# Redesigning a helical minibinder for a hemophore-related protein

A proline, set in a loop between a glutamine and a glycine, marks one edge of the site on the target, a hemophore-related protein from Mycobacteriaceae. The binder is a 92-residue helical miniprotein. All structures and effects here come from computational prediction, and none has been confirmed by experiment.

Target sequence: MPIQSLTKSAVGACGMALASTAGAGIASADRDLSPFVNTTCNYGQVISALQAADPEAAAQFNSSPESVSFLRQFLASPPSQRQQMAEMLASQPGADEQFGLVQRVFGTCNNY

Starting binder: DEEEEIVEEMIFILFLTIFILRRIIRRRARRGGKRAERIAPIADEALDEMEKEIRELRRNRKESPRRRVRRLARLFRRSYRLMYSILRALDD

That proline is target Pro93. Each round mutates the parent, the best binder so far, and compares the result with it.

## Along binder helix 1

The first round, p.Ile6Gly, is worth a look because it leaves predicted binding about where it was. Binder Ile6 rests against target Thr7, which glycine only grazes, so this contact seems to contribute little. The parent stays.

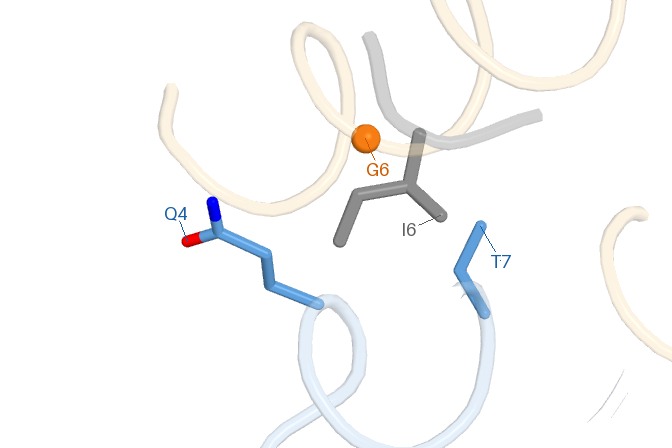
The p.Ile6Gly site near target Gln4 and Thr7, with the old side chain in gray, the new in orange and target residues in blue. These views use one predicted model apiece and draw its polar contacts as dashes; the text goes by what most predictions agree on, which may be fewer bonds.

As for p.Phe19His/p.Ile24Leu/p.Ala73Asp, the binder is predicted to bind worse. In the parent, Phe19 lies against target Gln60 and Phe61, Ile24 meets target Gly94 and Glu97, and Ala73 brushes target Cys14. The variant has no reliable pose, so no single mutation can be blamed, and all are dropped.

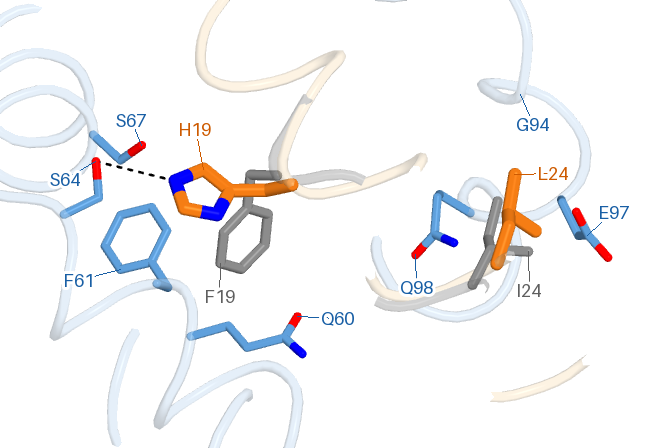
The p.Phe19His/p.Ile24Leu sites with target Gln60, Phe61, Gly94 and Glu97.

Next it is p.Ile24Gln whose consequences are modelled: binding holds. Binder position 24 trades packing on target Gly94 and Glu97 for a hydrogen bond to Glu97, apparently an even exchange. The parent keeps isoleucine.

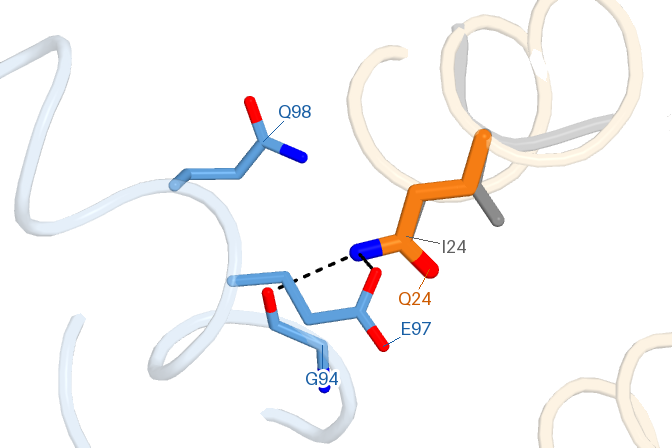
The p.Ile24Gln site with target Gly94, Glu97 and Gln98, the old binder laid onto the new pose.

Swapping in p.Phe15His/p.Val69Ile/p.Met83Ile is expected to leave a weaker binder. The parent's Phe15 leans on target Glu66 and its Met83 on target Pro93, while its Val69 has no steady partner. With no dependable pose for the variant, contacts cannot explain the loss. The set is discarded.

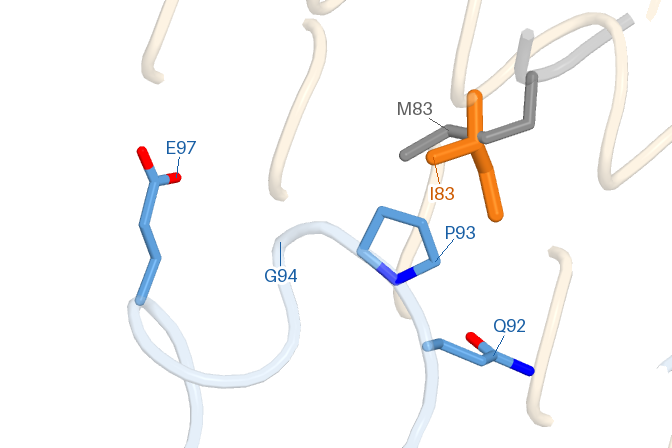
The p.Met83Ile site beside target Gln92, Pro93, Gly94 and Glu97.

## Facing target Glu66, Phe70 and Met88

The mutation p.Phe12Leu merits a look because it greatly improves predicted binding. Leucine touches the same target residues as the ring did: Glu66, Ser69 and Phe70. Elsewhere, binder Glu3 and Met10 gain contacts with target Leu6 and Ala10, and the backbone of binder Phe19 hydrogen-bonds to target Gln60, though binder Tyr80 leaves target Thr21. The smaller hydrophobic side chain may let the helix settle more snugly. This variant becomes the parent.

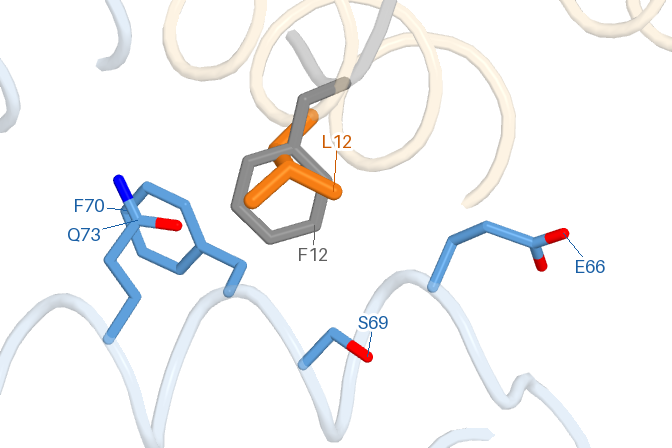
The p.Phe12Leu site against target Glu66, Ser69, Phe70 and Gln73.

As for p.Phe15His alone, the binder ends up binding worse in the model. Histidine still lies on target Glu66, but binder Arg55 loses its salt bridge to that glutamate. The backbone bond to target Gln60 also goes, as does binder Arg23's packing on target Gln98. The larger, less polar phenyl ring probably seats the helix better, and it stays.

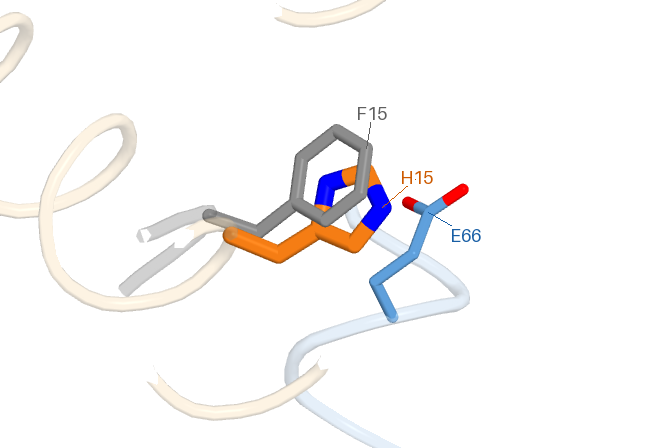
The p.Phe15His site beside target Glu66.

Now it is p.Glu9Ile whose effect is computed: binding improves. Binder Glu9 hydrogen-bonds to target Gln81, whereas isoleucine packs against target Met88, and binder Glu5 takes over the bond to Gln81. Covering a nonpolar methionine while a neighbour supplies the polar contact plausibly explains the gain. Ile9 is carried forward.

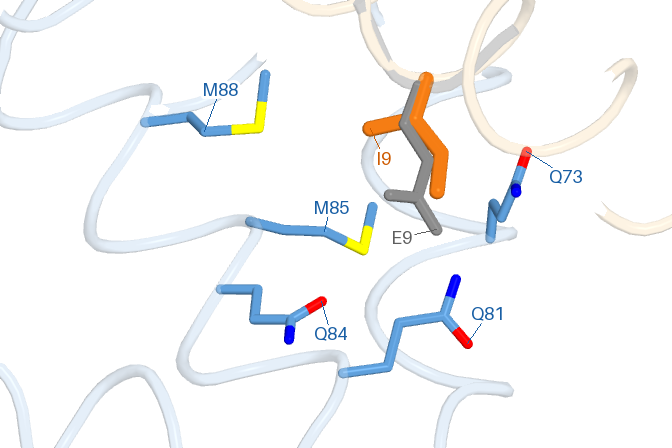
The p.Glu9Ile site among target Gln73, Gln81, Gln84, Met85 and Met88.

## Binder helices 1 and 3 around the Pro93 loop

Swapping in p.Leu21Ala/p.Arg30Thr/p.Phe76Leu gives a weaker predicted binder. Binder position 21 loses its faint touch on target Pro93, and position 30 its salt bridge to target Glu56. Binder Phe76 packs on target Cys14 and Gln92, but leucine only skims target Met88 and Gln92. New contacts with target Asp54 and Ser91 evidently do not compensate, and the parent is unchanged.

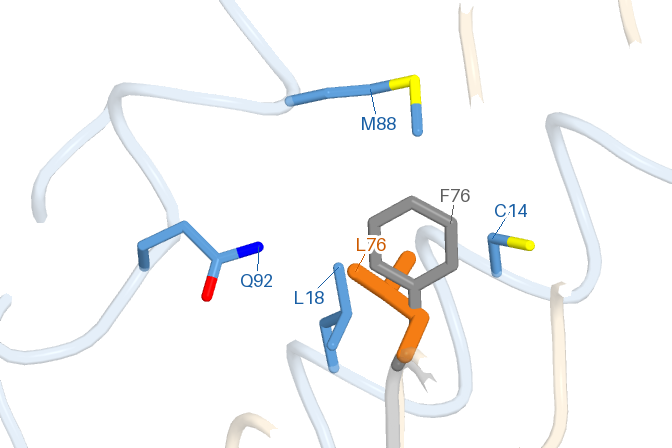
The p.Phe76Leu site with target Cys14, Leu18, Met88 and Gln92.

The combination p.Arg23Gln/p.Tyr80Trp/p.Met83Ile is worth a look because it severely impairs predicted binding. Binder Gln23 hydrogen-bonds to target Gln60 but gives up arginine's salt bridge to target Asp54 and its hold on Gln98. Binder Trp80 still covers target Pro93 but lacks tyrosine's hydrogen bond to target Thr21, and binder Ile83 loses touch with Pro93. Any of these could matter, and none is kept.

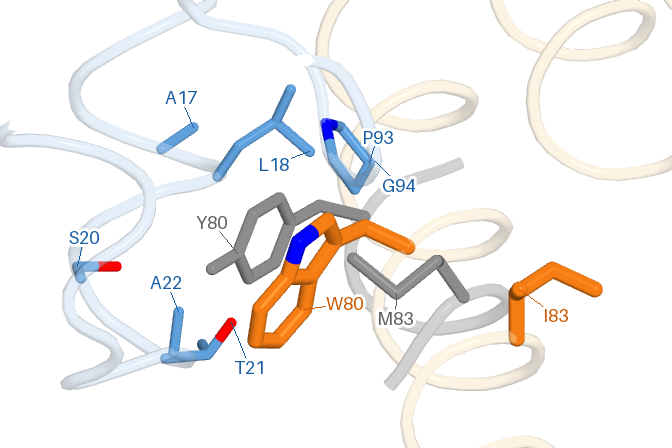
The p.Tyr80Trp/p.Met83Ile sites near target Leu18, Thr21, Ala22 and Pro93.

As for p.Glu5Arg/p.Ile13Leu/p.Ile24Arg, the binder is expected to bind far worse. Binder Arg5 loses the hydrogen bond to target Gln81. Binder Leu13 keeps target Met88 and Leu89 but misses Phe70 and Gln92, which isoleucine's differently placed branch reaches. Binder Arg24 leaves target Gly94 and pairs with Glu97, while binder Arg28 loses that same salt bridge. Poorer packing at position 13 is a plausible but untested cause. The parent stands.

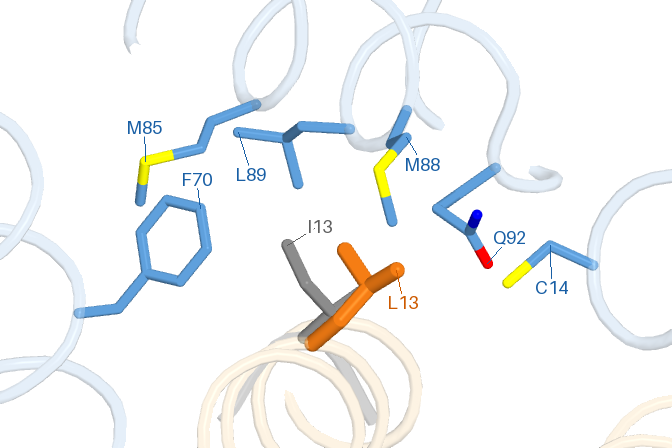
The p.Ile13Leu site among target Phe70, Met85, Met88, Leu89 and Gln92.

Here it is p.Glu2Arg/p.Glu5Gln/p.Phe76Met whose consequences are predicted: binding improves. Binder positions 2 and 5 let go of target Ile3 and Gln81, and Met76 keeps target Cys14 but not Gln92. Binder Tyr80 now hydrogen-bonds to Gln92, and binder Tyr84 packs on target Pro93 as binder Met83 leaves it. Helix 3 may sit better on the loop, though no single mutation can claim the credit. All three enter the parent.

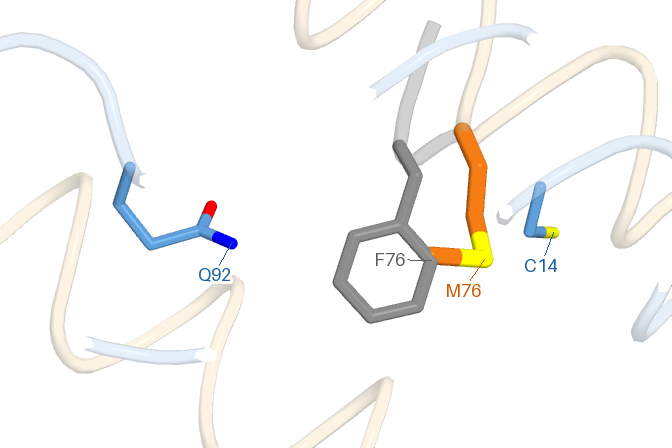
The p.Phe76Met site with target Cys14 and Gln92.

Swapping in p.Glu3Asp/p.Tyr84Glu/p.Leu87Ile leaves a much weaker binder in the model. Binder Asp3 slips off target Thr7. Binder Tyr84 and Leu87 both pack on target Pro93, Tyr84 also on Thr21, and neither replacement holds a steady contact. Binder Tyr80 shifts its hydrogen bond from target Gln92 to the Ser91 backbone. Losing nonpolar cover for the proline ring likely contributes, and the set is dropped.

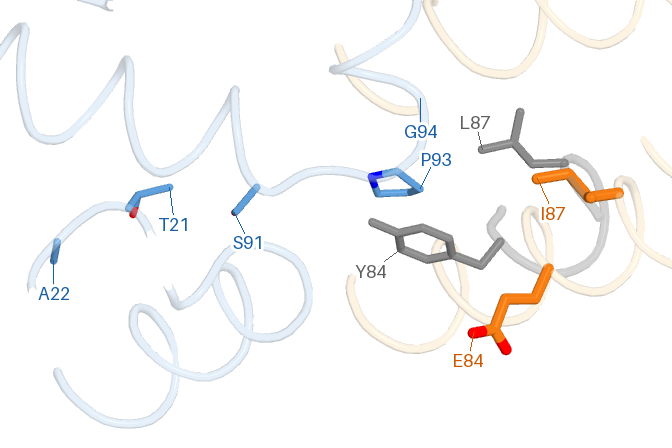
The p.Tyr84Glu/p.Leu87Ile sites near target Thr21, Ser91 and Pro93.

## Target Gln60, the acidic rim and their surroundings

The set p.Phe19Val/p.Arg23Glu/p.Val69Ala deserves a look because it improves predicted binding. Binder Val19 keeps target Gln60 but releases Phe61. Binder Leu16 now reaches that ring and forms a backbone hydrogen bond to target Ser67, while binder Arg22 gains Gln60. Binder Glu23 packs on target Ala57 and Gln60, but loses the bond to Gln98 and puts a like charge near Asp54 in place of a salt bridge. Binder Ala69 loses target Leu6. Closer seating of helix 1 may outweigh these costs. The three mutations are adopted together.

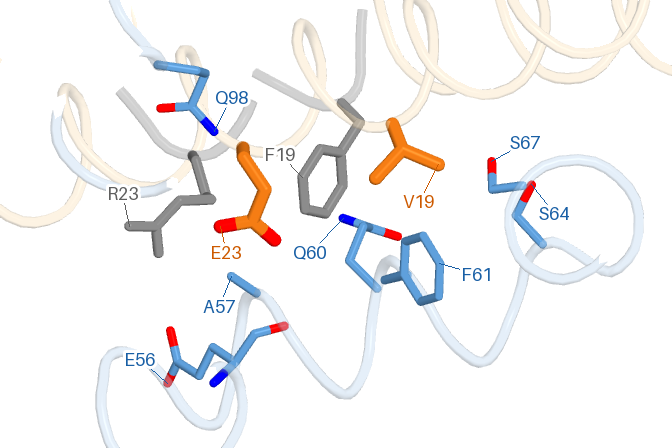
The p.Arg23Glu/p.Phe19Val sites with target Ala57, Gln60, Phe61 and Gln98.

As for p.Arg26Gly, the binder is computed to bind about as well as before. Binder Arg26's salt bridges to target Asp54 and Glu56 vanish, while binder Arg30 gains packing on Glu56. Charge pairs at a rim often add little because water competes for them, which may apply here. The parent retains Arg26.

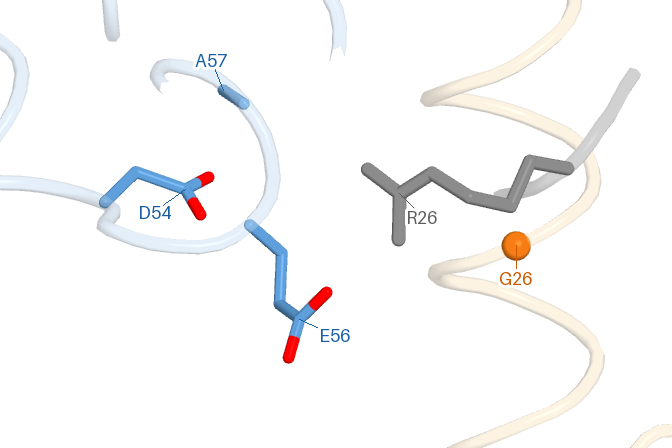
The p.Arg26Gly site beside target Asp54, Glu56 and Ala57.

It is then p.Leu12Thr/p.Ile24Ser/p.Tyr80Ser whose effect is modelled: binding worsens sharply. Small polar side chains replace the binder residues covering target Phe70, Gly94 and Pro93, respectively. No trustworthy pose emerges, so lost packing is only a likely explanation. The variant is set aside.

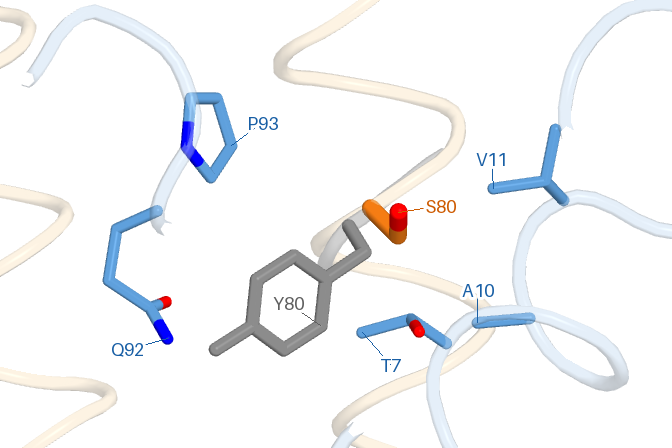
The p.Tyr80Ser site with target Gln92 and Pro93, the variant laid onto the earlier design's pose.

Swapping in p.Val19Ala is predicted to leave a weaker binder. Binder Val19 packs on target Gln60, whereas alanine merely brushes target Gln60, Ser64 and Ser67. Binder Leu16's backbone bond to Ser67 is lost too. A methyl group seems too small to support this stretch of helix, so valine stays.

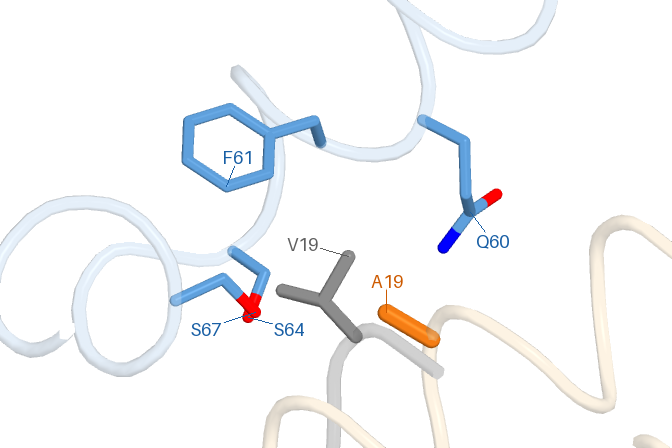
The p.Val19Ala site with target Gln60, Phe61, Ser64 and Ser67.

## The whole interface

The best design comes from round 13 and carries p.Glu2Arg/p.Glu5Gln/p.Glu9Ile/p.Phe12Leu/p.Phe19Val/p.Arg23Glu/p.Val69Ala/p.Phe76Met. It is predicted to bind far better than the starting binder, with a confidently modelled interface.

Final binder: DREEQIVEIMILILFLTIVILREIIRRRARRGGKRAERIAPIADEALDEMEKEIRELRRNRKESPRRRARRLARLMRRSYRLMYSILRALDD

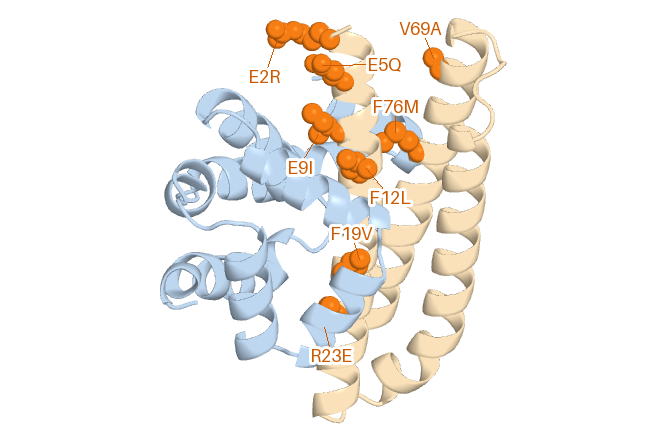
The final complex, with the target pale blue, the binder pale orange and side chains that differ from the start as orange spheres.

## What this target wants

The predictions favor a hydrophobic stripe on binder helix 1, with Ile9, Leu12, Ile13 and Leu16 covering target Phe61, Phe70, Met85, Met88 and Leu89. Single mutations support leucine over phenylalanine at binder position 12, isoleucine over glutamate at 9, phenylalanine over histidine at 15, and valine over alanine at 19.

At the loop, the favored design packs binder Tyr80, Met83, Tyr84 and Leu87 on target Pro93, with binder Thr17 and Tyr80 hydrogen-bonding to target Gln92, although none of these is tested alone. Binder arginines pair with target Asp54, Glu56, Glu66 and Glu97, yet Arg26 appears dispensable. Binder position 6 tolerates glycine, and 24 tolerates glutamine.

The predictions argue against trimming position 19 to alanine or making position 15 more polar. More tentatively, they disfavor leucine at 13 and small polar or acidic replacements for the binder side chains that cover target Phe70 and Pro93.